The target is methionine–tRNA ligase from a bacterium of the candidate phyla.

Target sequence: MITIEDFQKLDIRIGTIKSAERLEDSKRLLKLTVDFGDETRTILAGISKTVEDPETLVGKQSPFLFNLEPKELAGVTSEGMMLCASSDDAPVMLSPVTEVKPGSQIS

Starting nanobody, numbered sequentially along the chain: DVQLVESGGGLVHPGGSLRLSCAASGRTSRVRIMGWFRQAPGKDREFVAAITRGGRVTYYADSVQGRFTISRDNDKNSVYLQMNSLKPEDTAVYYCAASRLFWFIDYADEWDYWGRGTQVTVSS

All structures and binding effects described here come from computation, not experiment.

## Positions 53 and 55

What do R53P and G55S do in the binder's CDR2 loop? Predicted binding is essentially unchanged. In the starting design, Arg53 and Gly55 use their backbones to hydrogen-bond to the target's Asp88 and Asp89, respectively. Proline and serine both restrict a backbone, but the candidate's pose is too uncertain to show whether these bonds survive. The starting design remains the incumbent.

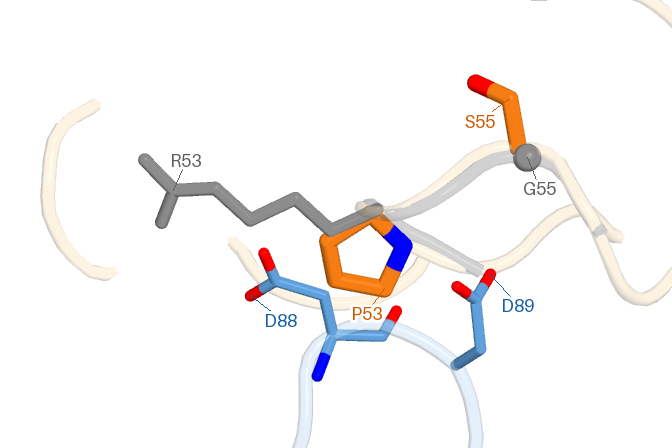
R53P and G55S near the target's Asp88 and Asp89, with old side chains gray, new ones orange and target residues blue. Dashes in these pictures mark polar contacts in a single prediction; the text goes by what most predictions agree on, which may be fewer bonds.

## Positions 54, 102 and 106

How does G54T in CDR2 fare alongside F102I and D106N in CDR3? The trio is predicted to diminish binding and is dropped. Gly54 hydrogen-bonds through its backbone to the target's Asp88 and Asp89, Phe102 lies along the target loop from Ser86 to Pro91, and Asp106 forms a salt bridge with the target's Arg28. Neutral asparagine cannot keep that charge pair, though without a reliable pose the cause stays open.

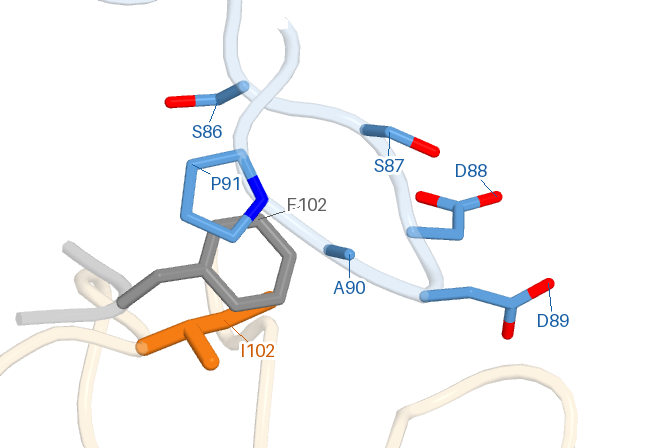
F102I beside the target loop from Ser86 to Pro91.

## Positions 56, 104 and 107

What follows from R56K, F104Y and Y107N? Predicted binding holds about level, and the incumbent stays. Lysine retains the charge that pairs Arg56 with the target's Asp89, and tyrosine retains the ring that Phe104 sets against the target's Leu29 and Leu73. Asparagine gives up Tyr107's ring, which also touches Leu73. The new contacts cannot be established.

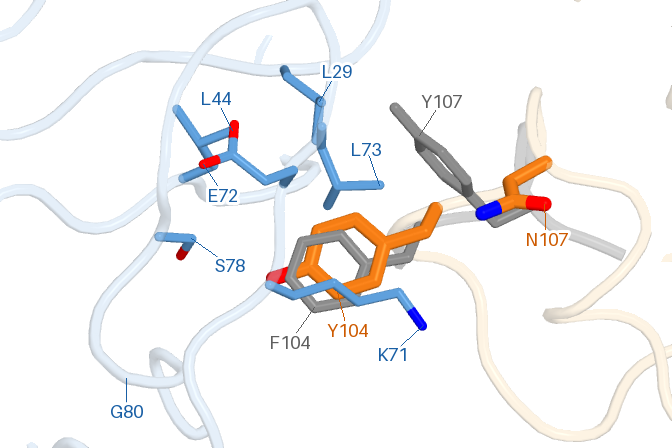
F104Y and Y107N near the target's Leu29, Lys71 and Leu73.

## Positions 52, 56 and 109

Where do T52K, R56H and D109Y lead? They are predicted to destabilize the complex and are discarded. Thr52 hydrogen-bonds to the target's Asp89, while Arg56 and Asp109 form salt bridges with its Asp89 and Lys71, respectively. Tyrosine and a mostly neutral histidine would struggle to replace those charge pairs, but this is inference, since the candidate has no dependable placement.

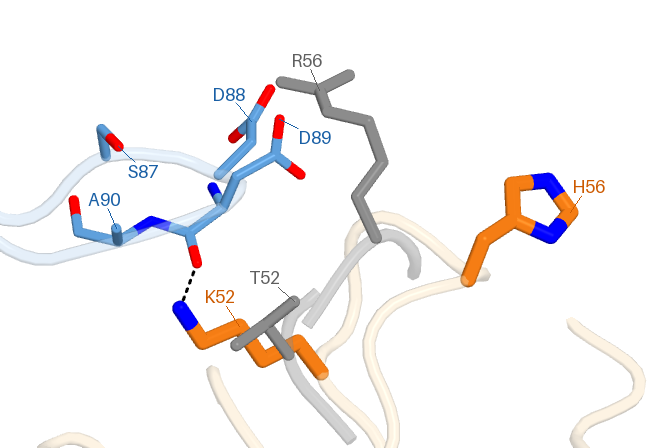
T52K and R56H near the target's Asp88 and Asp89.

## Positions 58, 102 and 107

What happens with T58S, F102T and Y107L? Predicted binding is reduced, so none is kept. Thr58 hydrogen-bonds to the target's Lys49 through its backbone, which serine could also do. The other mutations remove rings that meet the target's Ser86–Pro91 loop and Leu73, along with Tyr107's hydrogen bond to the backbone of the target's Ala74. The pose is unresolved, and no single mutation can be blamed.

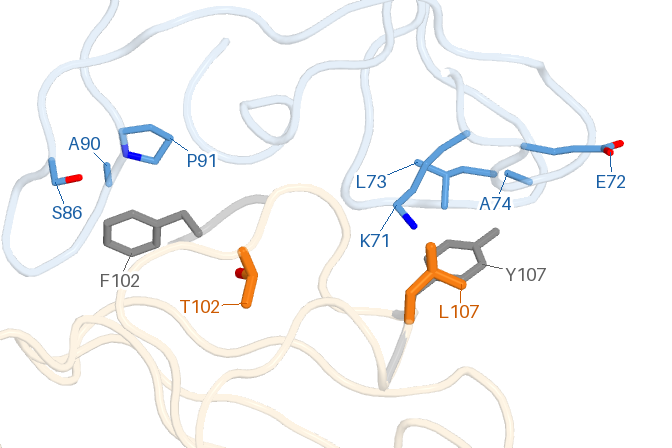
F102T and Y107L, laid onto the earlier design's pose, near the target's Leu73, Ala74, Ala90 and Pro91.

## Position 59

What does Y59D do on its own in CDR2? It is predicted to boost binding. Tyr59 rests against the target's Arg28 and Lys49, both positively charged. Aspartate keeps touching them and forms salt bridges with both, so charge complementarity is the likely reason. This candidate becomes the incumbent.

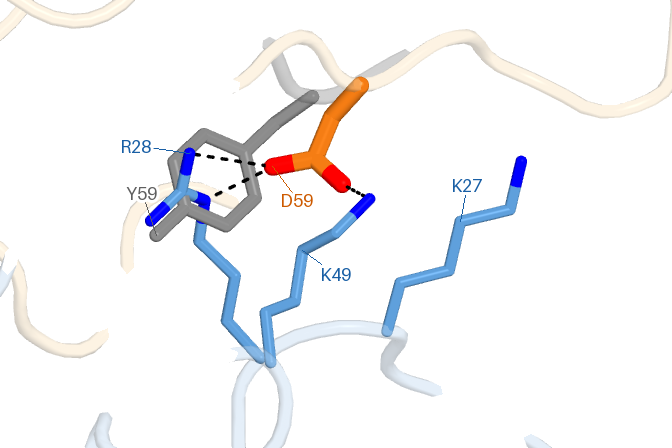
Y59D with the target's Lys27, Arg28 and Lys49.

## Positions 54, 56 and 107

How do G54A, R56N and Y107L compare with the new incumbent? Predicted binding falls, and they are set aside. Gly54 and Arg56 make backbone hydrogen bonds to the target's Asp88–Asp89 turn, and Tyr107 meets its Leu73 and Ala74. The mutations add bulk, remove a positive charge and remove a ring, respectively. Any could matter, and the uncertain pose cannot distinguish them.

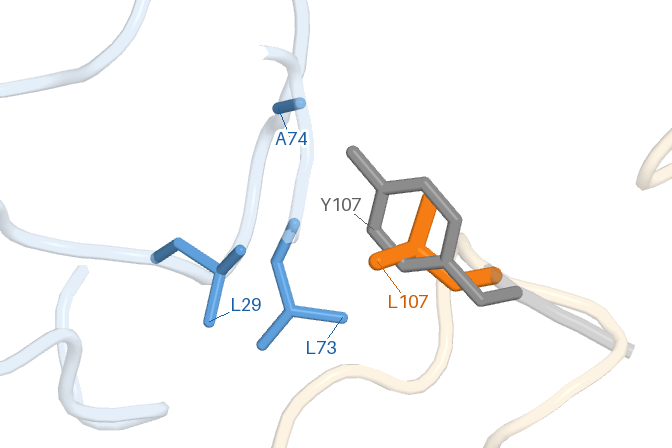
Y107L near the target's Leu29, Leu73 and Ala74.

## Position 54

What is the effect of G54F alone? The complex is predicted to be less stable, and the incumbent stands. Glycine lets the binder's backbone come close enough to hydrogen-bond with the target's Asp88 and Asp89. A side chain here may crowd that approach or strain the loop, although no trustworthy pose confirms this.

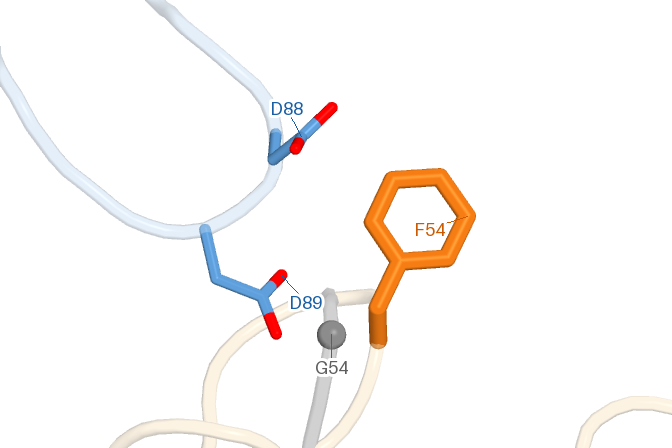
G54F beside the target's Asp88 and Asp89.

## Positions 101, 103 and 109

What comes of L101F, W103Q and D109G, all in CDR3? Predicted binding is improved, and all three are carried forward. Trp103 touches the target's Gly46 and Cys84, whereas the slimmer glutamine meets its Met81. Positions 101 and 109 have no lasting target contact in either the incumbent or the candidate.

The binder also shifts. Its Tyr107 gains a hydrogen bond to the backbone of the target's Leu44 and a contact with Met81, while its Asp59 loses the salt bridge to the target's Arg28. A better seating of CDR3 may explain the gain, but the credit belongs to the set.

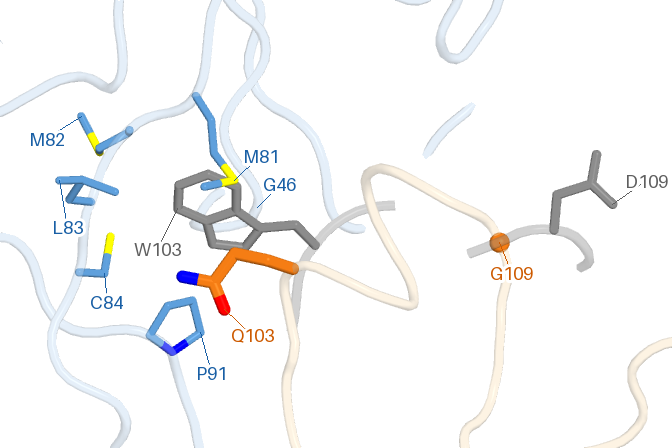
W103Q and D109G, with the target's Gly46, Met81 and Cys84.

## Positions 32, 106 and 107

What does R32L in CDR1 do together with D106E and Y107F? Predicted binding hardly moves, and the incumbent is retained. Leu32 still touches the target's Ser86 but lacks arginine's salt bridge to Asp88. Position 106 trades a salt bridge with the target's Arg28 for a hydrogen bond to Ser26. Phe107 lies against the target's Leu29 and Leu73, without tyrosine's hydrogen bond to Leu44. As the binder shifts, its Asp59 pairs with the target's Arg28 again, so gains and losses may cancel.

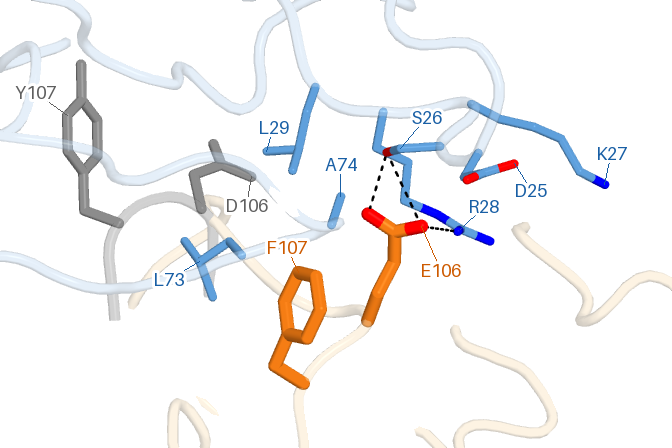
Y107F and D106E near the target's Ser26, Arg28, Leu29 and Leu73, with the old binder laid onto the new pose.

## Position 32

And R32L by itself? Predicted binding is again about unchanged, so Arg32 stays. Leucine keeps the contact with the target's Ser86 and gives up the salt bridge to Asp88. In the shifted pose, the binder's Asp59 and Asp62 pair with the target's Arg28 and Lys27, respectively, which may compensate. Arg32's salt bridge appears dispensable here.

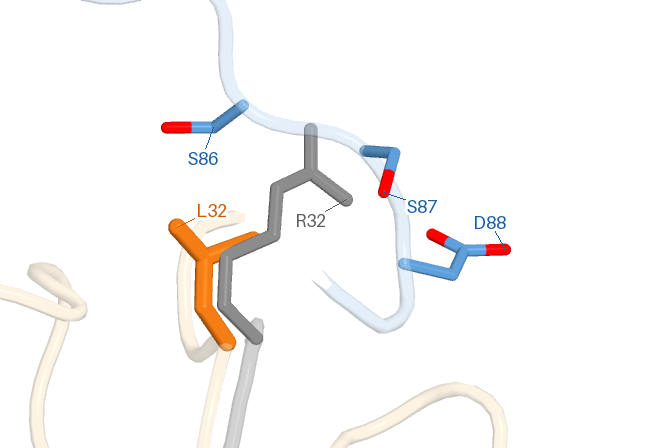
R32L beside the target's Ser86, Ser87 and Asp88.

## Positions 52 and 102

What results from pairing T52Q with F102D? The pair is predicted to stabilize the complex and joins the incumbent. Thr52 contacts only Asp89 on the target, while the longer glutamine hydrogen-bonds to that residue's backbone and also reaches Arg28. Asp102 gives up phenylalanine's contact with the target's Ala90, keeps Pro91 and gains a backbone hydrogen bond to Arg28.

The pose moves, and the binder's Gly54 and Gly55 lose their hydrogen bonds to the target's Asp89. In return, its Asp59 forms a salt bridge with the target's Arg28, and its Tyr60 makes a backbone hydrogen bond to Lys27. Closer engagement of this positive loop plausibly outweighs the losses.

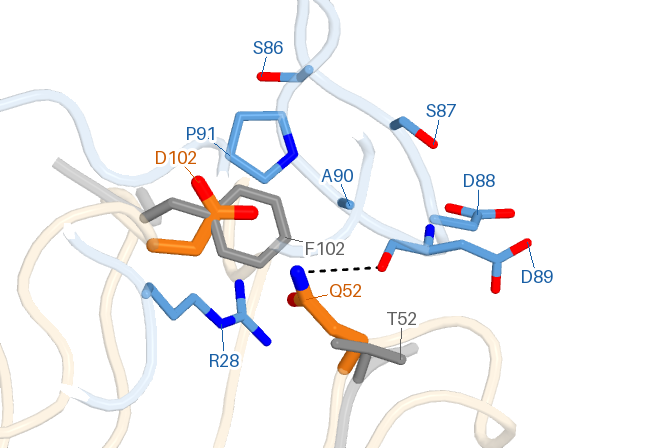
F102D and T52Q with the target's Arg28, Asp89 and Pro91.

## Positions 54 and 102

What if G54S accompanies the reversal D102F? Predicted binding drops sharply, and both are rejected. Ser54 hydrogen-bonds to the target's Asp89 in place of glycine's backbone bond to Asp88, and the binder's Arg53 loses its own backbone bond to Asp88. Phe102 keeps the backbone bond to the target's Arg28 and adds contacts with Ser86 and Ala90. That extra contact evidently cannot offset the disturbed CDR2, the lost negative charge, or both.

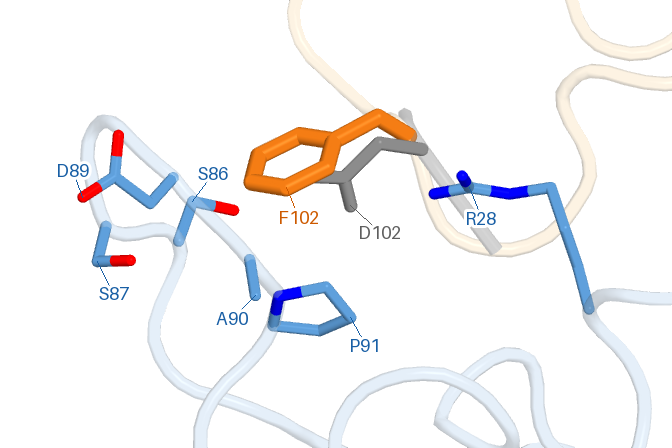
D102F with the target's Arg28, Ser86, Ala90 and Pro91.

## Positions 54 and 104

How do G54H and F104L perform? They are predicted to diminish binding greatly and are not adopted. Histidine adds bulk where Gly54's backbone meets that of the target's Asp88. Leucine offers less surface than Phe104 to the target's Leu29 and Leu73. Either could be costly, but the candidate cannot be placed well enough to tell.

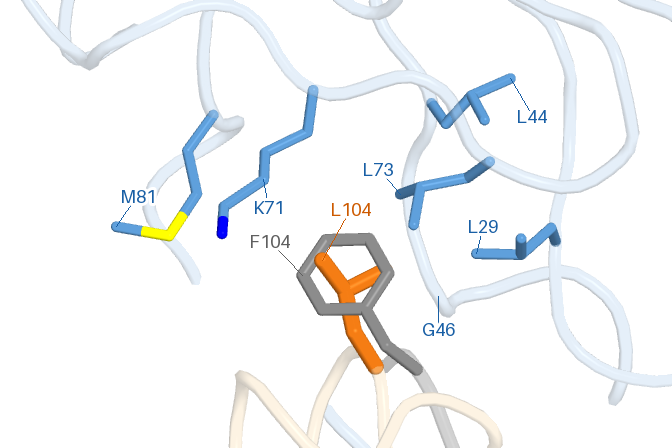
F104L near the target's Leu29, Lys71 and Leu73.

## Positions 102 and 107

What about D102F with Y107F? The predicted loss of binding is large, and the incumbent holds. Asp102 sits by the target's Arg28 and Pro91, and Tyr107 against its Leu29 and Leu73. Position 107 keeps its ring, so suspicion falls more on the lost charge at 102, though the new contacts are unknown.

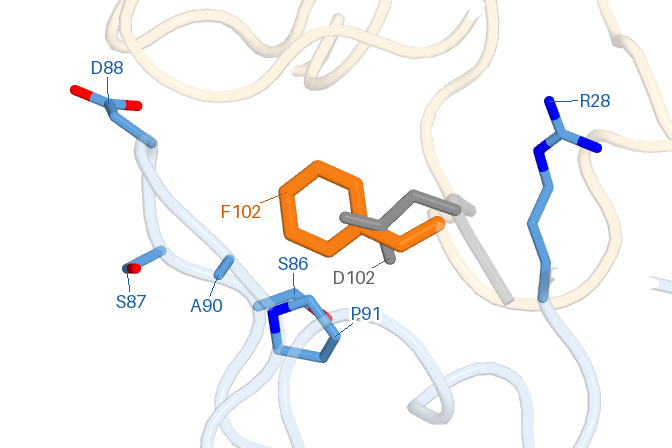
D102F near the target's Arg28 and Pro91.

## Positions 32 and 106

What do R32L and D106E do in the present incumbent? Together they are predicted to boost binding, and both are kept. Leu32 retains the target's Ser86 while giving up arginine's hydrogen bond to Ser87 and salt bridge to Asp88. Glu106 preserves aspartate's hydrogen bond to the backbone of the target's Lys27 and adds one to Ser26. The binder's Phe104 also gains contact with the target's Lys71.

Glutamate's longer reach may be what helps, but it is never tested alone. The earlier neutral result for this pair included Y107F and came from a different incumbent.

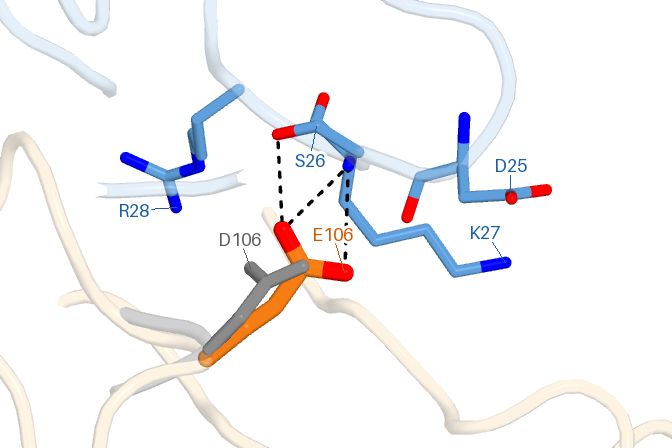
D106E with the target's Asp25, Ser26, Lys27 and Arg28.

## Positions 52 and 102 revisited

What happens when Q52T and D102F restore the starting residues? The complex is predicted to be strongly destabilized, so the incumbent stays. Thr52 hydrogen-bonds to the target's Asp89, Phe102 spreads along its Ser86–Pro91 loop, and the binder's Gly55 and Arg56 regain backbone bonds to Asp89. Both mutated positions, however, lose their hydrogen bonds to the target's Arg28. Engaging Arg28 seems to be worth more than these recovered contacts.

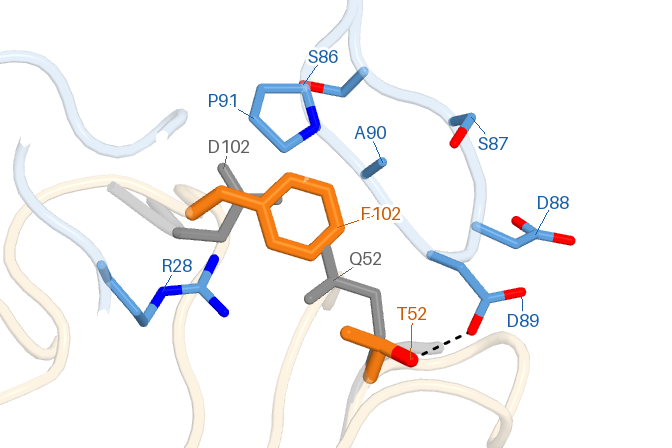
D102F and Q52T with the target's Arg28, Asp89 and Pro91.

## Position 102

What does D102F do in isolation? Predicted binding is greatly reduced, and Asp102 is retained. Phenylalanine keeps both the backbone hydrogen bond to the target's Arg28 and the contact with Pro91, so the residue's own contacts do not explain the drop. Elsewhere, the binder's Val57, Tyr60 and Gln103 lose contacts with the target's Lys49, Lys27 and Pro91, respectively. A small, negative side chain near Arg28 may seat the whole binder better, even without a direct salt bridge.

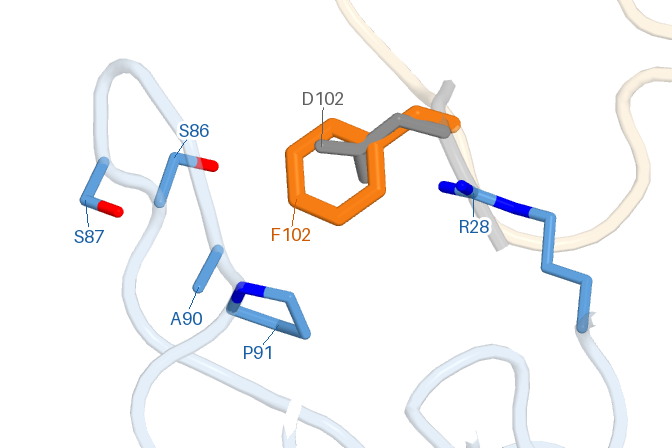
D102F with the target's Arg28, Ala90 and Pro91.

## What the target wants

The best design carries R32L, T52Q, Y59D, L101F, F102D, W103Q, D106E and D109G. It has a confidently modelled interface and is predicted to bind far better than the starting nanobody.

Final sequence: DVQLVESGGGLVHPGGSLRLSCAASGRTSRVLIMGWFRQAPGKDREFVAAIQRGGRVTDYADSVQGRFTISRDNDKNSVYLQMNSLKPEDTAVYYCAASRFDQFIEYAGEWDYWGRGTQVTVSS

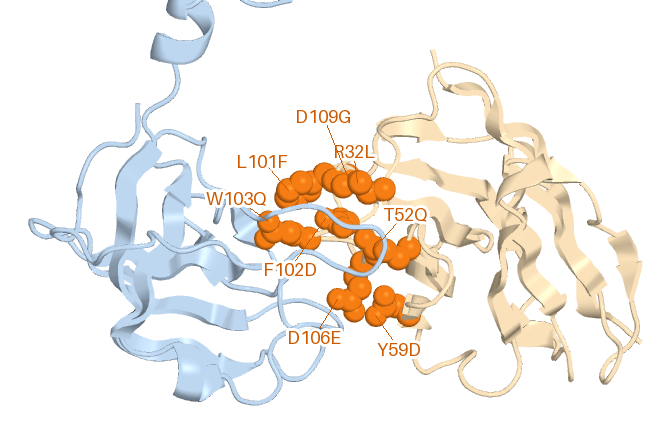
The final complex, with the target pale blue, the binder pale orange and the side chains that differ from the start as orange spheres.

The predictions favor acidic and polar side chains facing the target's Ser26, Lys27, Arg28 and Lys49. The clearest cases are aspartates at binder positions 59 and 102, each tested through a single mutation. Gln52, which hydrogen-bonds to the target's Arg28, and Glu106, which reaches its Ser26 and Lys27, fit the pattern, although each arrives with another mutation. The binder's Asp62 and Glu110 add salt bridges to the target's Lys27 and Lys71, respectively.

Around these charges, the favored design keeps the rings of Phe104 and Tyr107 against the target's Leu29 and Leu73, and Phe101 against its Met81. Gln103 hydrogen-bonds to the backbone of the target's Gly46 and Met82. At the target's acidic turn, the binder's Gly54 bonds to the backbone of Asp88 and its Arg56 pairs with Asp89, while position 32 manages without a charge.

The predictions argue against returning phenylalanine to position 102, even where it touches more of the target. They also discourage a side chain at position 54, since every candidate with one fares worse, though only phenylalanine is tested there alone.